Editing a nanobody against a Bacteroidales nuclear transport factor 2 family protein

Target sequence: MQEIQDKMALRELVDHFSNLSDEKKVAEQMELFTDDAEVVSISGEQVFTSKGKKEIGDAFRNFLALFHTVYHINGQHTATINGDTATGIYYCQVVLIGNQDGKNIGNFSGVRYNDEYVKTDGKWFIKKRTSHFMYTDIREVK

Starting nanobody: QVQLVESGGGLVQAGGSLRLSCAASGSTLAIGIVGWYRQAPGKQRELVAAIFPGDGTYYADSVKGRFTLSRDNAKNTVYLQMNSLKPEDTAVYYCNVRGGGEYWGQGTQVTVSS

The predicted pose of the binder on its target:
Amino acid sequence: MQEIQDKMALRELVDHFSNLSDEKKVAEQMELFTDDAEVVSISGEQVFTSKGKKEIGDAFRNFLALFHTVYHINGQHTATINGDTATGIYYCQVVLIGNQDGKNIGNFSGVRYNDEYVKTDGKWFIKKRTSHFMYTDIREVK
Amino acid sequence: QVQLVESGGGLVQAGGSLRLSCAASGSTLAIGIVGWYRQAPGKQRELVAAIFPGDGTYYADSVKGRFTLSRDNAKNTVYLQMNSLKPEDTAVYYCNVRGGGEYWGQGTQVTVSS
Repeated sequence: MQEIQDKMALRELVDHFSNLSDEKKVAEQMELFTDDAEVVSISGEQVFTSKGKKEIGDAFRNFLALFHTVYHINGQHTATINGDTATGIYYCQVVLIGNQDGKNIGNFSGVRYNDEYVKTDGKWFIKKRTSHFMYTDIREVK
Repeated sequence: QVQLVESGGGLVQAGGSLRLSCAASGSTLAIGIVGWYRQAPGKQRELVAAIFPGDGTYYADSVKGRFTLSRDNAKNTVYLQMNSLKPEDTAVYYCNVRGGGEYWGQGTQVTVSS
């Protein structure tokens, strides 16, 4: 059943992406995008857009370097498959902890992703990802 | 080359207010963590407040409820509004940004008289 296999592959894709983020393996994360991919991050009124693997990679590298601990827990993921294209919505709880002059400051966010995927040579890739930061709570972590 | 310029310090009576500014050139503050630190004579520098990408904020307990961070992306500037100032707030206040490197401003003196 091809649709079931595609949905399982898309779930693995987004979980793998999060694992790579937690390990800061940005070069490997870029292999999960199409060459012309677009990433949009929305937080309140702020919108950040990166286009193409170089720009996306630079943005990810700079952002993740701010934190010594990156921790994603992915939640529900629903995908709609149409041949070699698909769309998906999934949720993530993310914790980002950095050191600010000897204090561990934690950034706790709920994020909803809207993804567009394409399948090329039997493998799924992210063509566009829009990240909606639904809430953010900042506190010191012991 | 990134440069940070603090302004807005000065002498104020206890109970008064000041607004500090941290203006950046050579890089945008919107994608970094911008922190305000202070150092009083004979004391260690301490983190006072920080603003994160996406505008989440952190405040030290000693200033919570009295100090407020904000960001003006059009001016590439972060502000620290300091209300209900106390003599113990007297210090040199420094702006720091982390993101694509770590950068510090020169500091601005805040003196609160009793």

The site combined a helical patch of the target (Phe63, Leu66) and the adjoining Phe67 with strand residues, including Ser43, Gln46, Phe48, Ile105 and Ile138, and a polar stretch from Asn99 to Asp101. The nanobody met it with all three CDRs and part of its framework. Numbering runs sequentially along each chain, not by an antibody scheme. All structures and changes in binding described here were predicted, not measured.

1. The first mutant combined Y58F and R98L. The binder's Tyr58, in CDR2, had rested on target Ile105, while its Arg98, in CDR3, had hydrogen-bonded to target Gln100 and the backbone of Asn99. The pair was predicted to leave the binder less able to bind, so the starting design remained the incumbent. No reliable pose emerged. Leucine cannot make arginine's hydrogen bonds, a plausible cost, though the tyrosine hydroxyl went too.

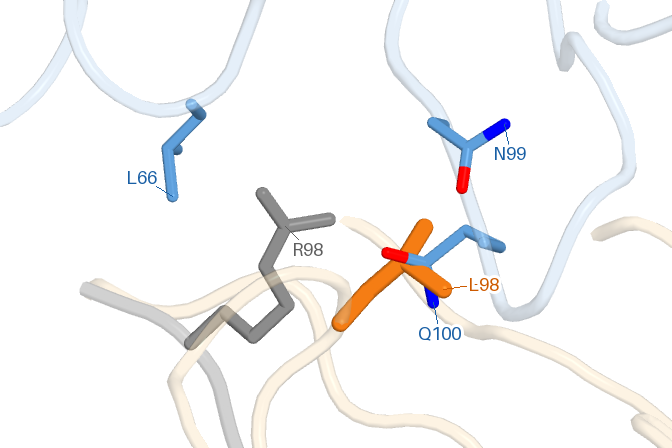
R98L laid onto the earlier pose near target Leu66, Asn99 and Gln100, with the old side chain gray, the new one orange and target residues blue. The close-ups each come from a single predicted structure, whose polar contacts are dashed; the text goes by what most predictions agree on, which may be fewer bonds.

2. T57Y and Y58H changed CDR2 neighbours that had grazed target Ile138 and leaned on target Ile105, respectively. The computed effect was weaker binding. The model could not place this mutant with confidence; a more polar ring beside an isoleucine, or added bulk at 57, might have been responsible.

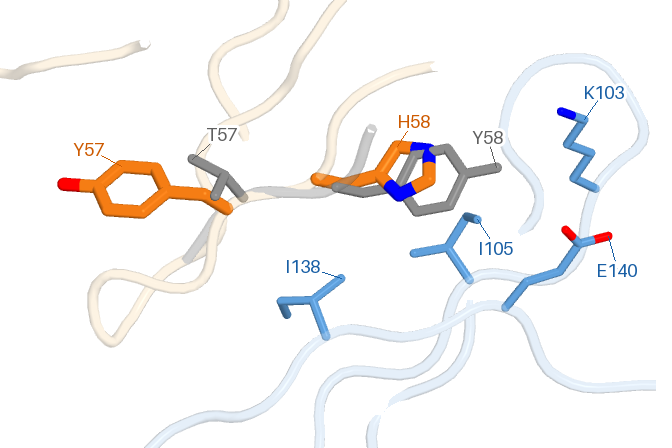
T57Y and Y58H with target Lys103, Ile105, Ile138 and Glu140.

3. A50P in CDR2 and G99S in CDR3 replaced residues that only brushed target Gln100 and Leu66, respectively. With these edits, the binder was expected to bind less avidly. Its pose was uncertain, and such slight contacts explained little. Adding proline or removing glycine may have strained the backbone.

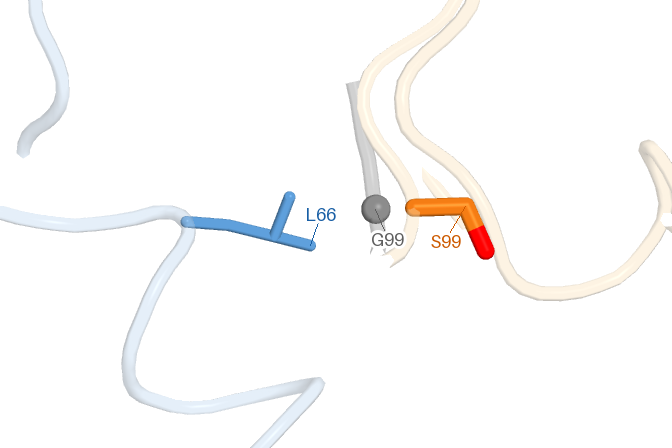
G99S laid onto the earlier pose beside target Leu66.

4. P53I alone replaced the CDR2 proline that sat against target Phe63. The mutant was predicted to be less able to bind and had no dependable pose. Since isoleucine is also hydrophobic, proline's compact shape or its restraint on the loop probably mattered.

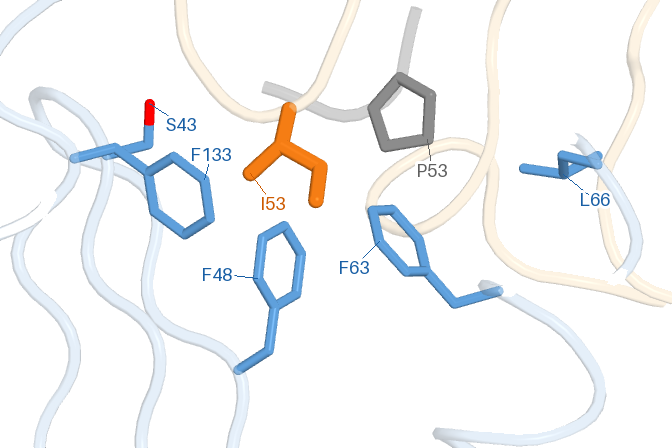
P53I among target Ser43, Phe48, Phe63, Leu66 and Phe133.

5. G56D came with R98T. The binder's Gly56 had just reached target Ile138, and its Arg98 had bonded to target Asn99 and Gln100. Together the edits weakened predicted binding, leaving the placement unresolved. Threonine was probably too short to substitute for arginine, and aspartate may have brought charge too near a hydrophobic surface.

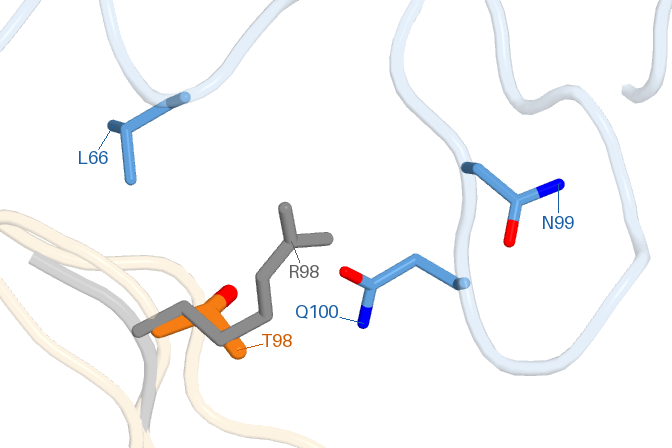
R98T laid onto the earlier pose near target Leu66, Asn99 and Gln100.

6. G56W and R98N altered the same two binder positions, by target Ile138 and target Asn99 and Gln100. The model suggested less avid binding and offered no trustworthy pose. All three replacements of the binder's Arg98 had now fared worse, consistent with a need for its long, hydrogen-bonding side chain, although none was tested alone.

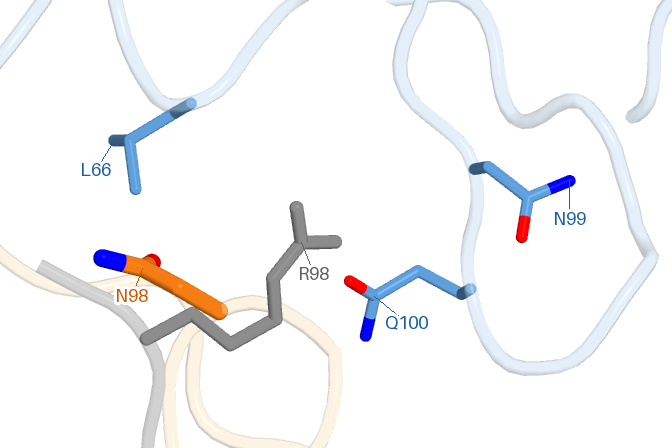
R98N laid onto the earlier pose near target Leu66, Asn99 and Gln100.

7. A30F and I33S changed CDR1, where alanine had contacted target Phe48 and isoleucine target Leu66. This mutant was expected to be less able to bind, and no convincing complex formed. Serine may have given up useful hydrophobic contact with the leucine, but the two effects could not be separated here.

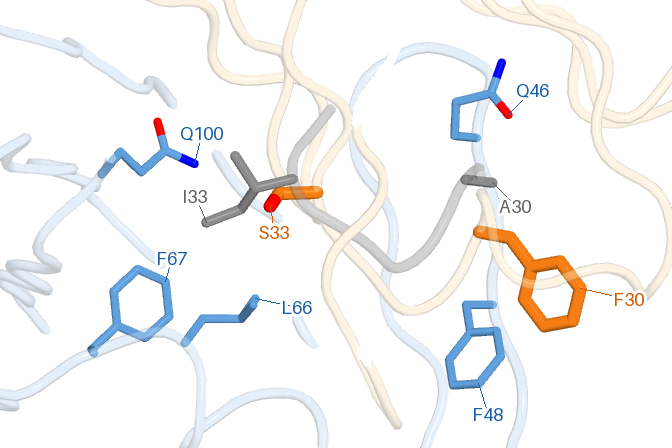
A30F and I33S with target Gln46, Phe48, Leu66, Phe67 and Gln100.

8. A30F and I31V changed two CDR1 residues that both lay against target Phe48. Predicted binding strengthened greatly, and this mutant became the incumbent. The binder's Phe30 covered target Gln46 and Phe48, while its Val31 kept the Phe48 contact. The hydrogen bond to target Gln46 passed from the backbone of binder Gly54 to binder Asp55. Fuller hydrophobic coverage may explain the gain, though neither edit was isolated. In hindsight, I33S looked the likelier liability in the previous mutant.

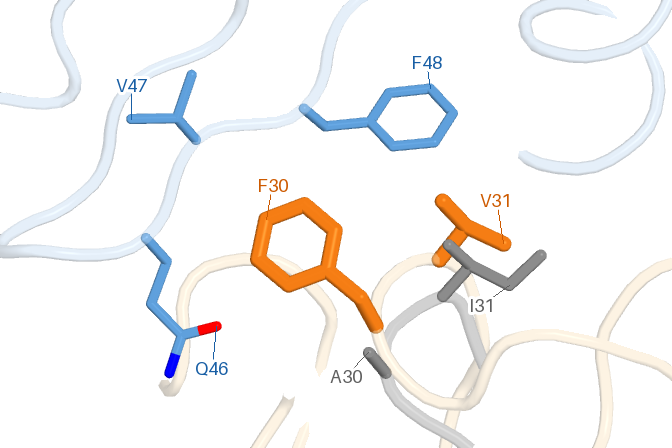
A30F and I31V beside target Gln46, Val47 and Phe48.

9. G54F replaced a CDR2 glycine whose backbone hydrogen-bonded to target Ser43. The binder was predicted to bind more avidly, and the edit was carried forward. The new ring nestled among target Ser41, Ser43, Phe48, Phe63 and Phe133, and the backbone bond survived. The binder's Pro53 also reached target Leu66, while its Phe30 left target Gln46. Phenylalanine apparently filled an aromatic-lined hollow that glycine had left empty.

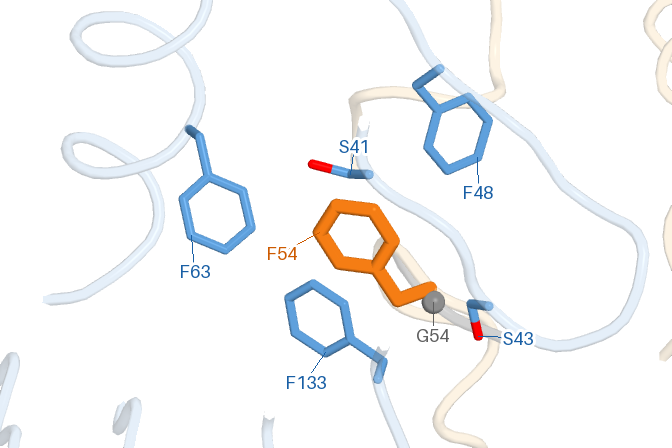
G54F among target Ser41, Ser43, Phe48, Phe63 and Phe133.

10. F54L changed the ring in that hollow, and N96L a CDR3 residue that scarcely met target Gln100. The mutant was modelled as far less able to bind. The binder's Leu54 kept target Ser43, Phe48 and Phe133 but missed Ser41 and Phe63, and its Leu96 found no stable partner. Among other shifts, binder Tyr37 lost a hydrogen bond to target Gln100. Leucine probably underfilled the hollow, though N96L may have contributed.

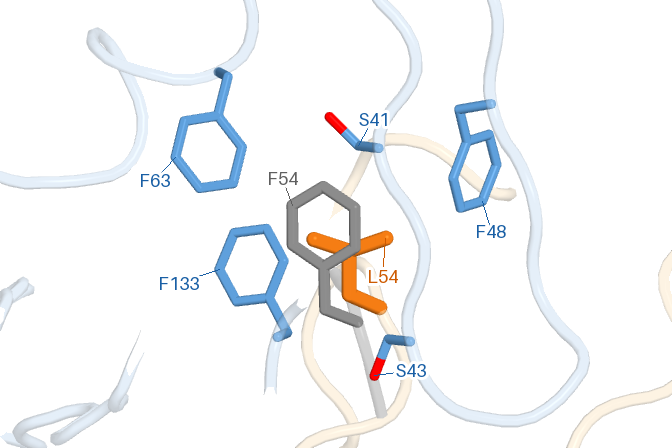
F54L among target Ser41, Ser43, Phe48, Phe63 and Phe133.

11. I33M alone changed the CDR1 residue resting on target Leu66. It sharply weakened predicted binding. Methionine kept that contact and extended to target Gln100, but the binder's framework Leu47 lost its contacts with target Gln100 and Asp101, including a backbone hydrogen bond. The longer side chain seemed to gain a contact by displacing a neighbour.

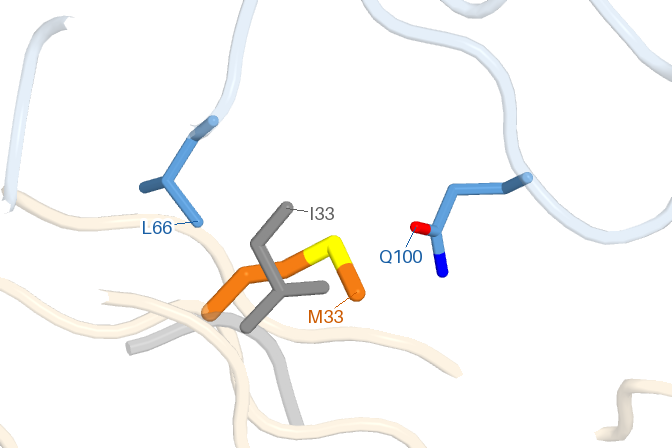
I33M with target Leu66 and Gln100.

12. F30W and F52W enlarged two binder rings, the first on target Phe48 and the second, in CDR2, on target Phe67, Ile105, Asn107 and Ile138. The binder was expected to bind much less avidly. Its Trp30 gained no partner, its Trp52 lost target Asn107, and its Tyr58 slipped off target Lys103. Either indole may have fitted poorly, but these modest changes did not fully explain the drop.

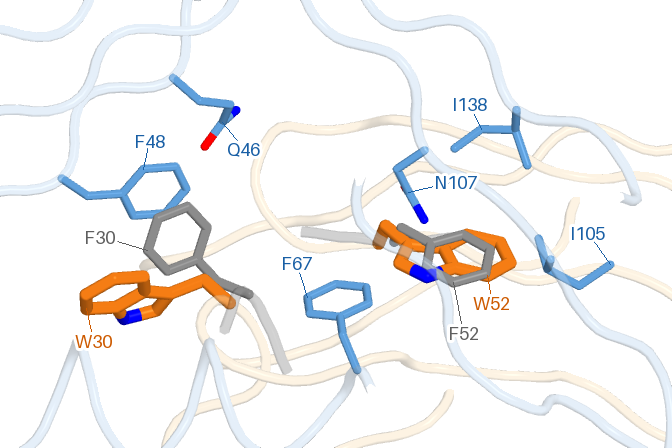
F30W and F52W with target Gln46, Phe48, Phe67, Ile105, Asn107 and Ile138.

13. F30L and T57S trimmed binder residues that lay on target Phe48 and grazed target Ile138, respectively. The mutant was predicted to be about as able to bind, and the incumbent stayed. The binder's Leu30 touched target Gln46 and Phe48, and its Ser57 still skimmed Ile138. Position 30 apparently did not require an aromatic ring.

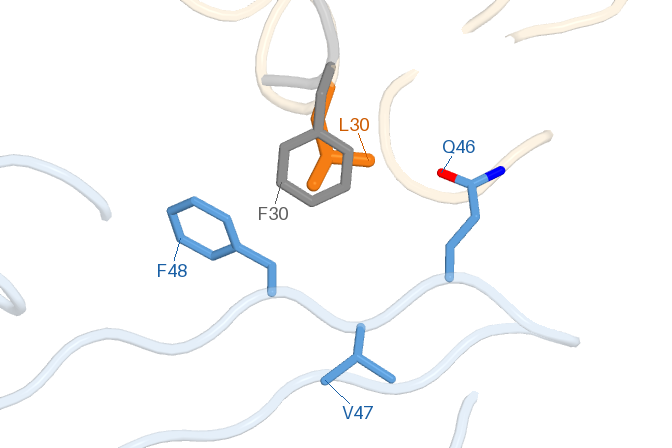
F30L beside target Gln46, Val47 and Phe48.

14. F30P and G35F changed the CDR1 residue on target Phe48 and a glycine with no lasting target contact. Computed binding weakened severely, and no pose was reliable. Proline could have distorted the loop, or the new ring could have crowded the binder's own neighbouring side chains.

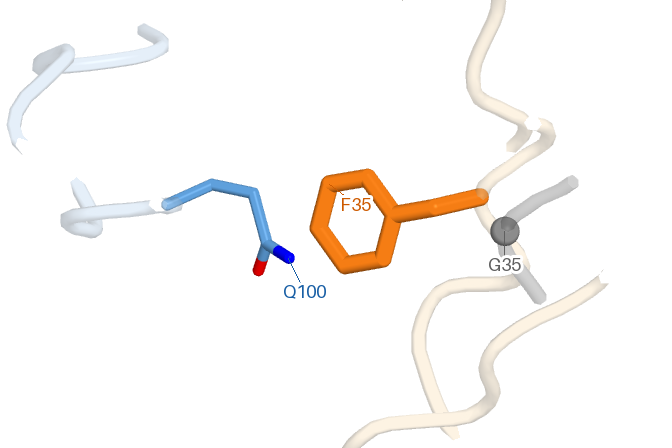
G35F near target Gln100.

15. F54I and D55Y replaced the binder's ring in the hollow by target Phe63 and Phe133, and the aspartate bonded to target Gln46. Far less avid binding was predicted, with the placement in doubt. Isoleucine, like leucine, may have been a poor substitute for a flat ring, and the aspartate's hydrogen-bonding group was removed as well.

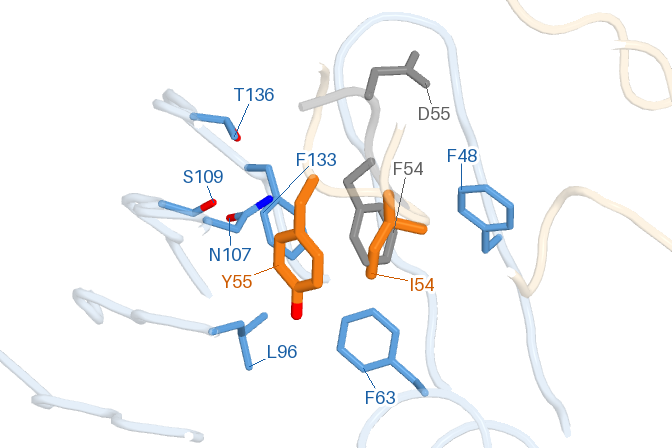
F54I and D55Y with target Phe48, Phe63, Leu96, Asn107, Ser109, Phe133 and Thr136.

16. F52G removed the ring lying on target Phe67, Ile105, Asn107 and Ile138, while G56A added a methyl where the binder skirted target Thr136 and Ile138. The mutant was expected to be much less able to bind, and the model settled on no pose. Losing so much packing seemed the likelier cause, although every mutant replacing the binder's Gly56 had fared worse.

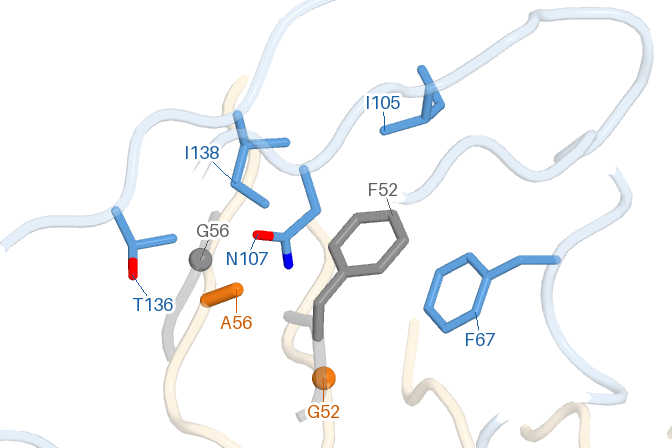
F52G and G56A with target Phe67, Ile105, Asn107, Thr136 and Ile138.

17. F52Y altered that same ring, and Y58I replaced the tyrosine spanning target Lys103, Ile105 and Ile138. The pair strengthened predicted binding and gave a new incumbent. The binder's Tyr52 kept the phenylalanine's contacts and added a hydrogen bond to target Gln100, while its Ile58 packed against target Gln100, Ile105 and Ile138. Binder Tyr37 gained a hydrogen bond to target Asp101, although binder Leu47 lost that residue and binder Pro53 left target Leu66. Adding a polar partner while preserving hydrophobic packing plausibly helped, but the credit belonged to the pair.

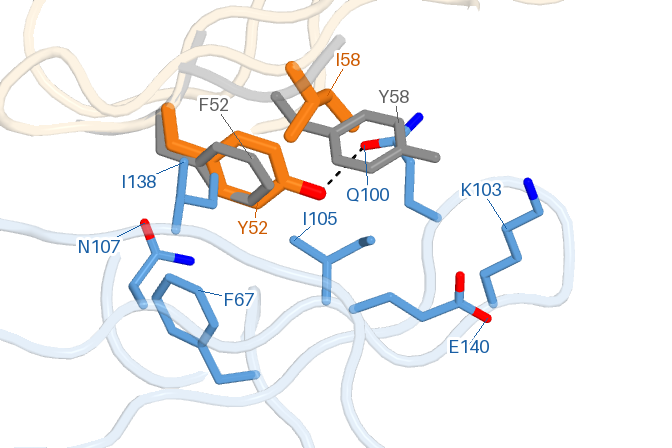
F52Y and Y58I with target Phe67, Gln100, Lys103, Ile105, Asn107, Ile138 and Glu140.

18. Y52R alone replaced the tyrosine that bonded to target Gln100 and packed on target Phe67, Ile105, Asn107 and Ile138. The binder was predicted to bind far less avidly and could not be confidently placed. Arginine can donate hydrogen bonds, but a flexible, charged side chain probably suited this largely hydrophobic patch poorly.

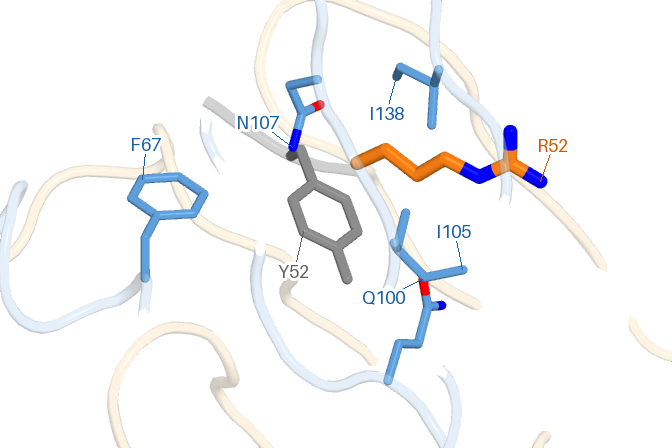
Y52R with target Phe67, Gln100, Ile105, Asn107 and Ile138.

The best design was mutant 17, carrying A30F, I31V, F52Y, G54F and Y58I. Its interface was modelled confidently, and its predicted binding was far better than the start's.

Final nanobody: QVQLVESGGGLVQAGGSLRLSCAASGSTLFVGIVGWYRQAPGKQRELVAAIYPFDGTIYADSVKGRFTLSRDNAKNTVYLQMNSLKPEDTAVYYCNVRGGGEYWGQGTQVTVSS

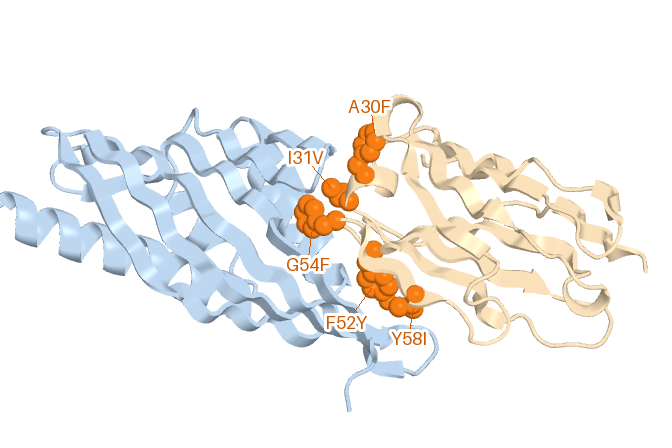
The final complex, with the target pale blue, the binder pale orange and the side chains that differ from the start as orange spheres.

The predictions favored a binder built around CDR2: phenylalanine at 54 in the hollow by target Phe63 and Phe133, proline at 53, and tyrosine at 52 with isoleucine at 58, covering target Ile105 and Ile138 and reaching Gln100. In CDR1 they favored valine at 31 on target Phe48, phenylalanine or leucine at 30, and isoleucine at 33 on target Leu66. Around this core, the binder's Asp55 and Asn73 hydrogen-bonded to target Gln46, its Arg98 to target Asn99 and Gln100, and its Tyr37 to target Gln100 and Asp101, with binder Leu47 packed against Gln100.

The clearest things to avoid, each tested alone, were arginine at 52, isoleucine at 53 and methionine at 33. Paired edits argued more tentatively against aliphatic residues at 54, tryptophan or glycine at 52, and replacing the binder's Gly56 or Arg98.